# Reshaping a minibinder against a HicB family antitoxin

The target is a HicB family antitoxin from a type II toxin-antitoxin system of Rhodobacterales, possibly a single domain of the protein. The site is an exposed strand edge, flanked by a helix and loops.

Target sequence: MLHYPAIVFPADANGLIGVAVPDLLINASGETEYAALADAASIVEELLATLARDGEAFPEPSPSDEVELGNGVLAILSVCHGQAGAHDNETGPMEA

Starting minibinder, 82 residues: SRPRRRRMIFRLILPIDGKRRRVNILMVKEGDSLVIAVEIERPGGIERLVSRGDELSPEIREILRLAAENAQFFRYALRRFR

Predicted complex (target, then binder):
């Protein structure tokens, strides 16, 4: 389970709410706060899955008190990237 | 040497042709080069646009303008991409 700080921005003139996850450079939006946060979580899960498949380290979450909020409000985006351990002793698939 | 690659992802809803449409923007910076890819959900399918940052198509420039006008957080995020 990883916890990334996120910024929830006020609704714009069209009623759309923006969510930024600065450590991952991900920016989502939605018609409600829940929709925007859910969209952000979806993008984060896909990105982390891609990084894991490529054997890349996940970006470290910043401390929440070091995140510049601007006119937004802090939220914590908790995402689970498979708590079942990865099998690193797997021999390479030869037919792949 | 290998250039540092940075990606910024926007999943937005923007007013296009008087409708709220999903727009995905991907910006990829690698060394001195920047590539901007945009996907717009339309009734006939997904429209895909790609430009280099130094040769933005008019269509991508308009999408970026709409994002900046409609999503205050867009400017916040772009500052962090530099």
């Amino acid at each position: 389970m990883l916890h990334y700080p996120a910024i929830v921005f006020p609704a714009d003139a069209n009623g759309l709410i923006g969510v930024a996850v600065p450590d991952l450079l991900i920016n989502a939006s939605g018609e409600t706060e829940y929709a925007a946060l859910a969209d952000a979580a979806s993008i984060v899960e896909e990105l982390l899955a891609t990084l894991a498949r490529d054997g890349e380290a996940f970006p470290e979450p910043s401390p929440s008190d070091e995140v510049e909020l601007g006119n937004g409000v802090l939220a914590i985006l908790s995402v689970c990237h498979g708590q079942a351990g990865a099998h690193d002793n797997e021999t390479g698939p030869m037919e792949a | 040497s290998r250039p540092r690659r940075r990606r910024m992802i926007f999943r937005l809803i923007l007013p296009i042709d008087g409708k709220r449409r999903r727009v995905n923007i991907l910006m990829v910076k690698e060394g001195d080069s920047l590539v901007i890819a945009v996907e717009i959900e339309r009734p006939g399918g997904i429209e895909r646009l790609v430009s280099r940052g130094d040769e933005l198509s008019p269509e991508i420039r308009e999408i970026l303008r709409l994002a900046a006008e409609n999503a205050q957080f867009f400017r916040y995020a772009l500052r962090r991409f530099r």

The binder's first strand pairs with the backbone of target Leu25, Asn27 and Ser29, while its second helix lies across target Ile7, Phe9 and Gly18. Every structure and binding outcome here comes from computation, and none from experiment. Each round tests one swap against the reference, the best design so far.

## Around target Leu25 and Asn27

Round 1. Binder Phe81, on the second helix, rests against target Leu25. In your opinion, does F81Y push predicted affinity up or down?

Result: Down. The variant cannot be placed reliably, so its contacts are unknown. The added hydroxyl may be unwelcome beside a nonpolar leucine.

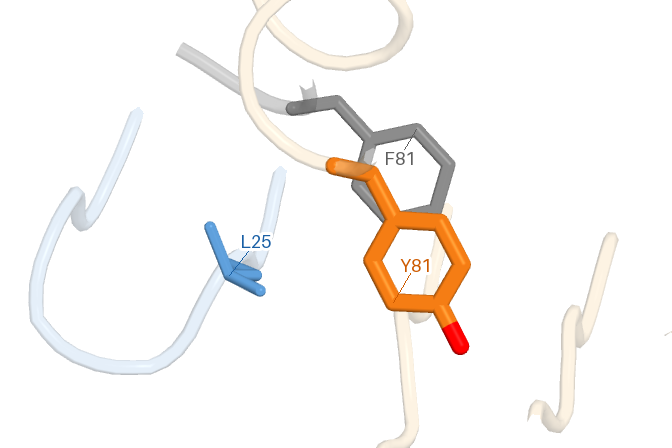
F81Y beside target Leu25, with the old side chain gray, the new one orange and the target's residues blue. Each close-up shows one of several predicted models, with close polar atoms joined by dashes; the text goes by what most predictions agree on, which may be fewer bonds.

Round 2. Binder Ala77, one helical turn earlier, just grazes target Asn27. What does A77L do to predicted affinity?

Result: Reduces it. No dependable binding arrangement emerges. Leucine may be too bulky for the space between helix and target.

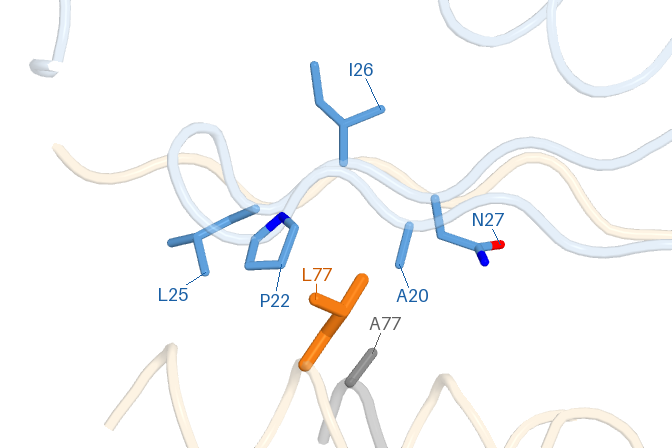
A77L near target Ala20, Leu25 and Asn27.

Round 3. Binder Phe10, on the first strand, lies against target Asn27. Before F10Y goes on an order sheet, is it expected to hurt binding?

Result: Yes, predicted binding suffers. The ring is retained, and the modelled complex is too uncertain to explain why a hydroxyl matters.

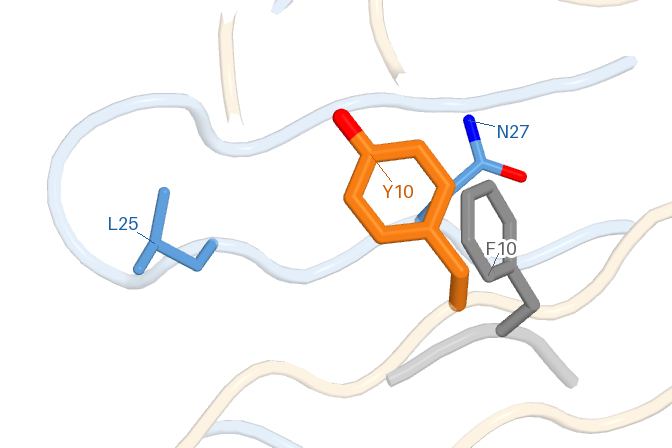
F10Y beside target Leu25 and Asn27.

## The binder's strands and the surfaces beside them

Round 4. Binder Leu12, on the first strand, only brushes target Ser29. Does L12Y improve the modelled fit at the interface?

Result: Yes, predicted binding improves, and L12Y joins the reference. Tyr12 hydrogen-bonds to target Asp12 and lies against Leu16 and Ser29, so ring and hydroxyl probably both help. Elsewhere, binder Arg7 gains salt bridges to target Asp54 and Glu56, and binder Ile9 reaches target Leu47. Binder Arg20 and Gln72 lose hydrogen bonds to target Asn14 and Asn71 respectively, and binder Tyr76 leaves target Phe9.

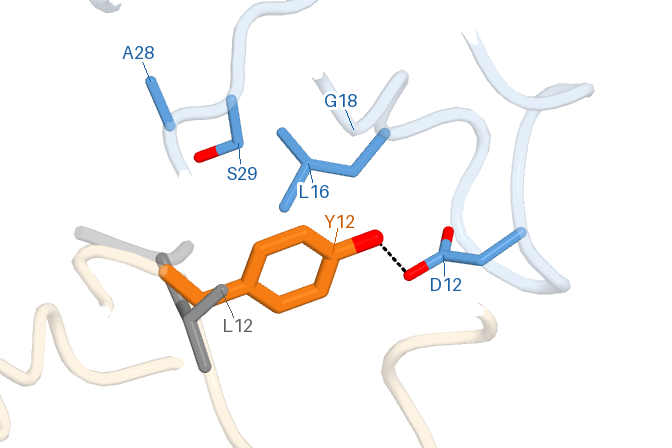
L12Y near target Asp12, Leu16 and Ser29.

Round 5. Binder Arg20, on the second strand, now makes only glancing contact with target Asn14. With R20M, is predicted binding increased, decreased or unchanged?

Result: Decreased, by a lot. The variant's placement is uncertain, and so faint a starting contact does not explain so large a loss.

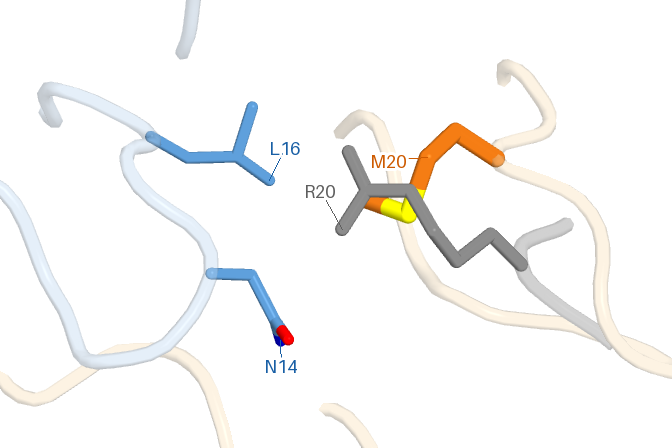
R20M beside target Asn14 and Leu16.

Round 6. Binder Phe10 still leans on target Asn27. Where does F10H stand relative to the reference in predicted binding?

Result: Behind the reference. No trustworthy complex is found. Histidine's smaller, more polar ring may cover this surface less well.

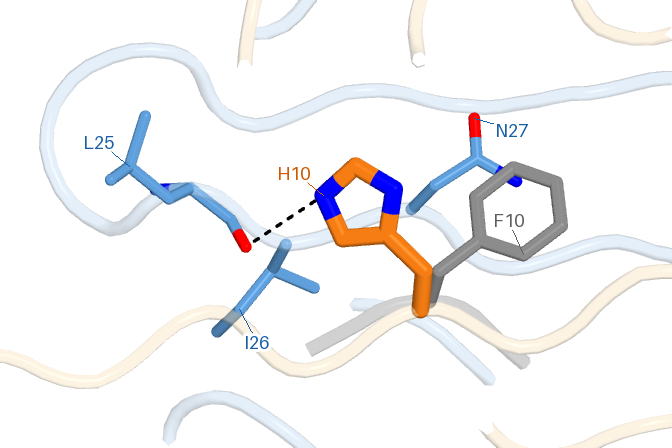
F10H near target Leu25, Ile26 and Asn27.

Round 7. Binder Arg11, on the first strand, hydrogen-bonds through its backbone to target Asn27 and Ser29, forms a salt bridge with Asp39 and touches Ile43. Which way would you expect R11D to move affinity?

Result: Sharply down, in the prediction. The new contacts are unresolved, but reversing the charge probably replaces attraction to target Asp39 with repulsion.

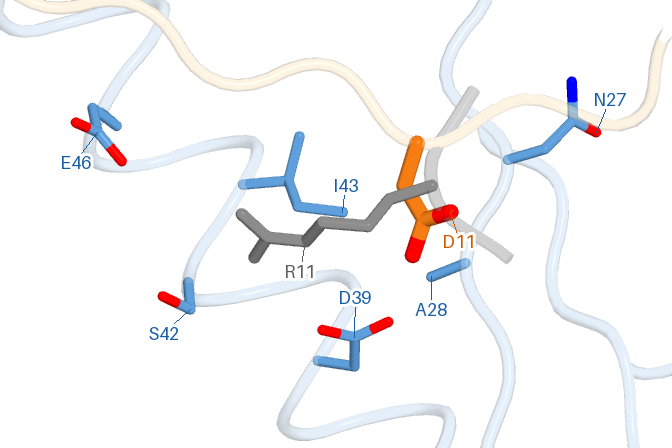
R11D near target Asn27, Asp39, Ile43 and Glu46.

Round 8. Returning to binder Phe10 and its contact with target Asn27, what does F10D do to computed affinity?

Result: Reduces it, again without a reliable structure. Tyrosine, histidine and aspartate all add polarity, which suggests that this position prefers a nonpolar side chain despite its polar neighbor.

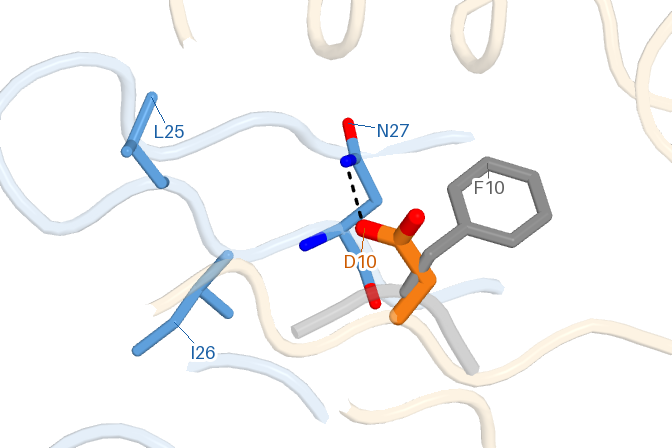
F10D near target Leu25, Ile26 and Asn27.

Round 9. Binder Ile13, on the first strand, sits against target Leu16. Tell me, is I13R predicted to hurt binding?

Result: No, it is essentially neutral, and Ile13 stays. Arg13 gives up that contact for a salt bridge with target Glu31, and the two may be worth about the same.

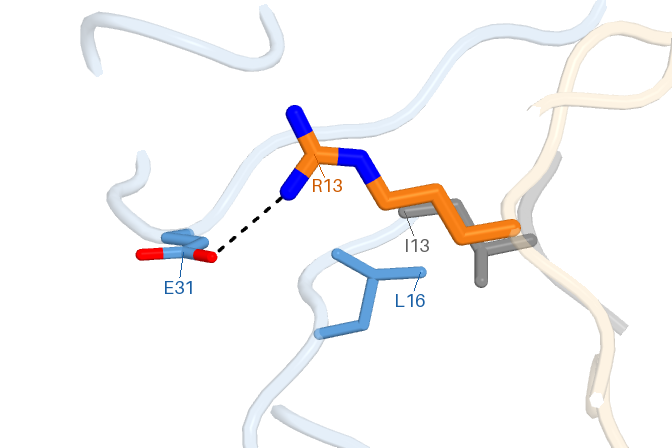
I13R beside target Leu16 and Glu31.

Round 10. Binder Tyr12 hydrogen-bonds to target Asp12 and covers Leu16 and Ser29. Does Y12M improve modelled complementarity?

Result: No, predicted binding worsens, and the binder's position becomes doubtful. Like the original leucine, methionine lacks both ring and hydroxyl, so hydrophobicity alone seems insufficient here.

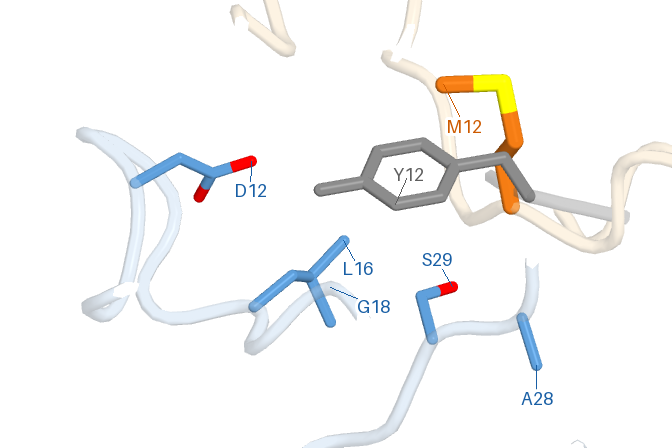
Y12M near target Asp12, Leu16 and Ser29.

Round 11. Binder Ile9, on the first strand, pairs with the backbone of target Leu25 and Asn27 and nestles among Ile26, Ile43 and Leu47. How would you classify predicted binding with I9R: increased, decreased or unchanged?

Result: Decreased. Arg9 keeps the backbone pairing and the same neighbors, so lost contacts are not the explanation. The likely cost is placing a charge among hydrophobic side chains.

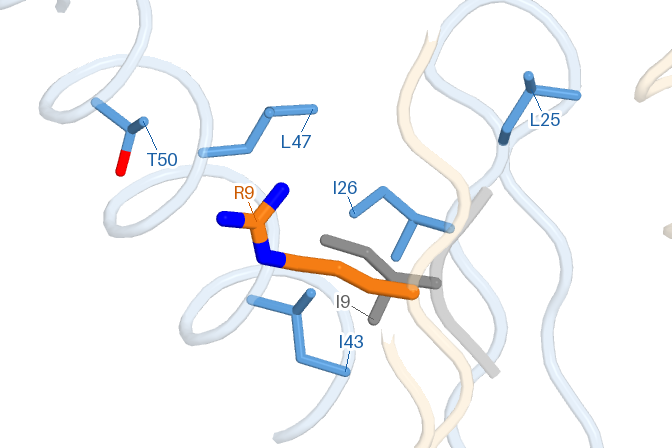
I9R near target Ile26, Ile43 and Leu47.

## The binder's helices and the target's loops

Round 12. Binder Phe81 remains against target Leu25. Where does the F81E variant stand in predicted binding?

Result: Behind the reference, with no credible placement. Taken with F81Y, this suggests that the leucine favors a wholly nonpolar partner.

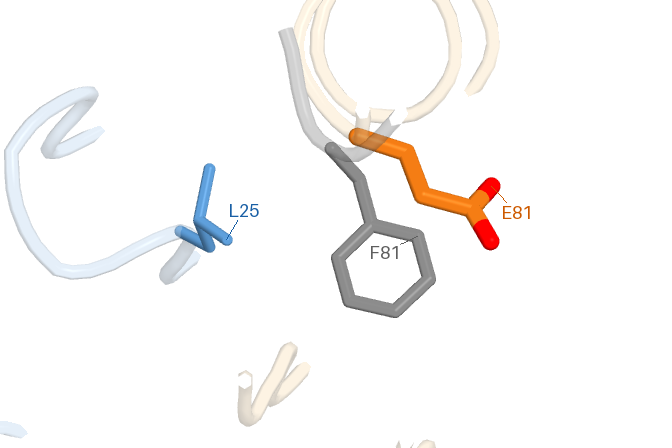
F81E beside target Leu25.

Round 13. Binder Ala77, on the second helix, skims target Leu25 and Asn27. Do you think A77S sends predicted affinity up or down?

Result: Up, and A77S is carried forward with L12Y. Ser77 hydrogen-bonds to target Asn27. Serine seems small enough to fit where leucine may not, while offering the amide a polar partner.

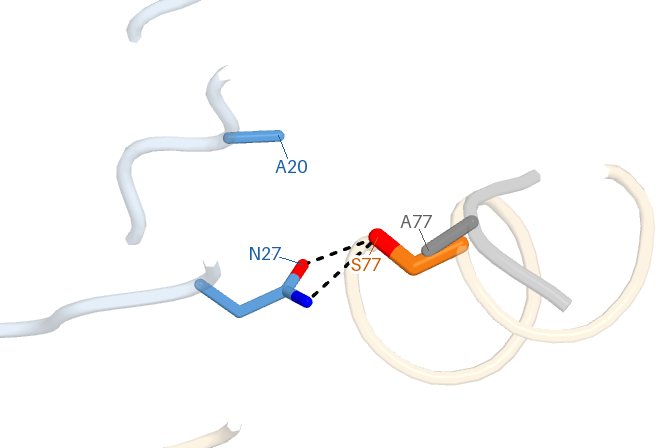
A77S beside target Ala20 and Asn27.

Round 14. Binder Asn70, on the first helix, now scarcely reaches target Asp12 and Asn14. What does N70L do to modelled affinity?

Result: Leaves it about the same, so Asn70 stays. Leu70 only grazes target Asp12. Binder Ile13 and Arg20 gain hydrogen bonds to target Asn14, and Arg20 a salt bridge to target Glu31, yet these bring no clear net benefit.

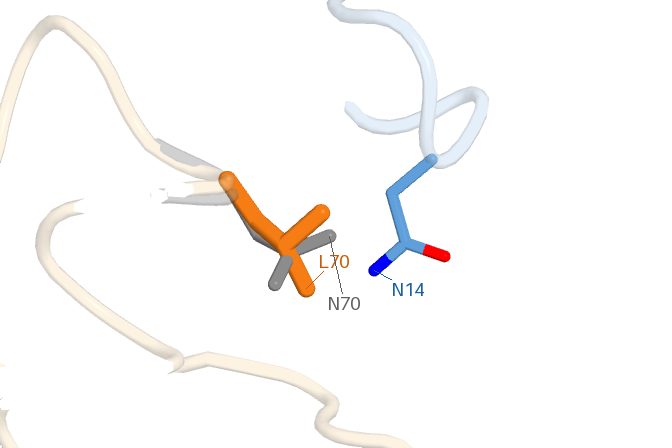
N70L beside target Asn14.

Round 15. Binder Phe73, on the second helix, presses against target Phe9, Gly18 and Asn27. Should anyone ordering F73V expect it to hurt binding?

Result: No, it helps predicted binding greatly, and F73V enters the reference. Val73 keeps those contacts and adds target Val19, while binder Gln72 and Tyr76 settle against target Phe9. The smaller side chain probably lets the helix seat more closely.

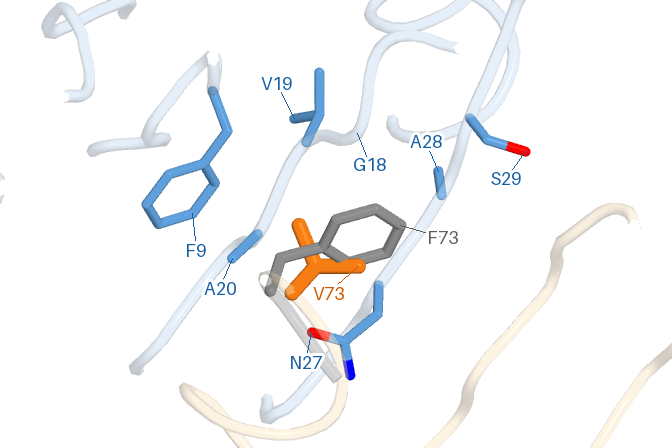
F73V near target Phe9, Gly18, Val19 and Asn27.

Round 16. In the current reference, binder Arg20 reaches from the second strand to form a salt bridge with target Glu31, in a loop. Does R20K improve the computed fit?

Result: No, predicted binding is about unchanged, and Arg20 stays. Lys20 touches target Asn14 instead. Since lysine is tolerated and methionine, in an earlier reference, is not, positive charge may matter more than this particular salt bridge.

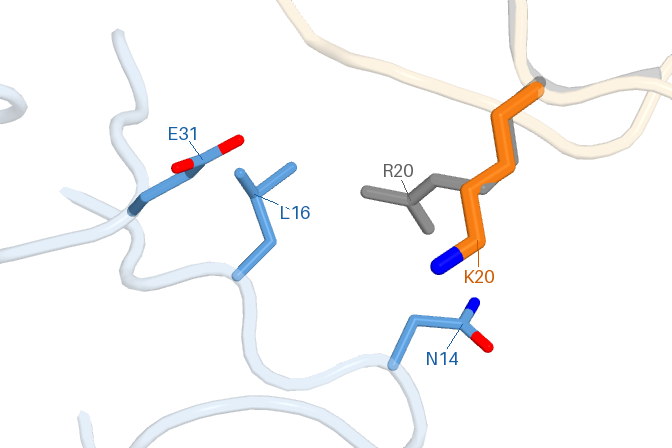
R20K near target Asn14, Leu16 and Glu31.

Round 17. Binder Gln72, on the second helix, rests on target Phe9 and once more hydrogen-bonds to Asn71. Does Q72T leave predicted binding increased, decreased or unchanged?

Result: Decreased. Thr72 still touches target Phe9 but loses the hydrogen bond, probably because it is too short to reach.

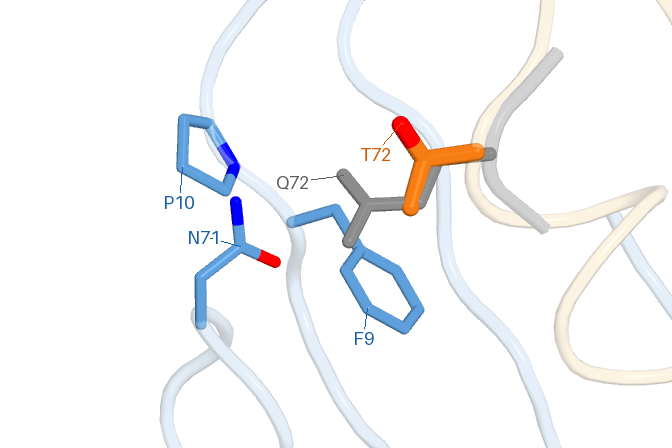
Q72T near target Phe9, Pro10 and Asn71.

## The interface as a whole

The best design carries L12Y, F73V and A77S. Its predicted binding is far better than that of the starting design, and its interface is modelled with confidence.

Final sequence: SRPRRRRMIFRYILPIDGKRRRVNILMVKEGDSLVIAVEIERPGGIERLVSRGDELSPEIREILRLAAENAQVFRYSLRRFR

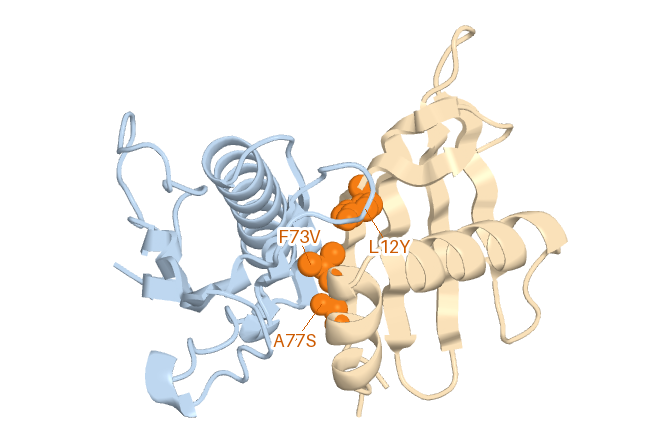
The final complex, with the target pale blue, the binder pale orange and the side chains changed by L12Y, F73V and A77S as orange spheres.

What does this target want from a binder? The predictions favor a strand paired with its exposed edge. Along that strand, they favor hydrophobic Ile9 facing target Ile26, Ile43 and Leu47, nonpolar Phe10 over target Asn27, positive Arg11 beside target Asp39 and Glu46, and Tyr12 with its hydroxyl reaching target Asp12.

On the binder's second helix, they favor compact side chains close to the target's sheet: nonpolar Val73 and hydrogen-bonding Ser77. Gln72 supplies a long polar reach to target Asn71, and Phe81 a nonpolar cover for target Leu25. There is more freedom at binder positions 13 and 70, and position 20 accepts arginine or lysine.

The predictions argue against added polarity at binder positions 10 and 81, charge at 9, an acid at 11, bulk at 73 and 77, a shorter side chain at 72, and giving up either the tyrosine at 12 or the positive charge at 20.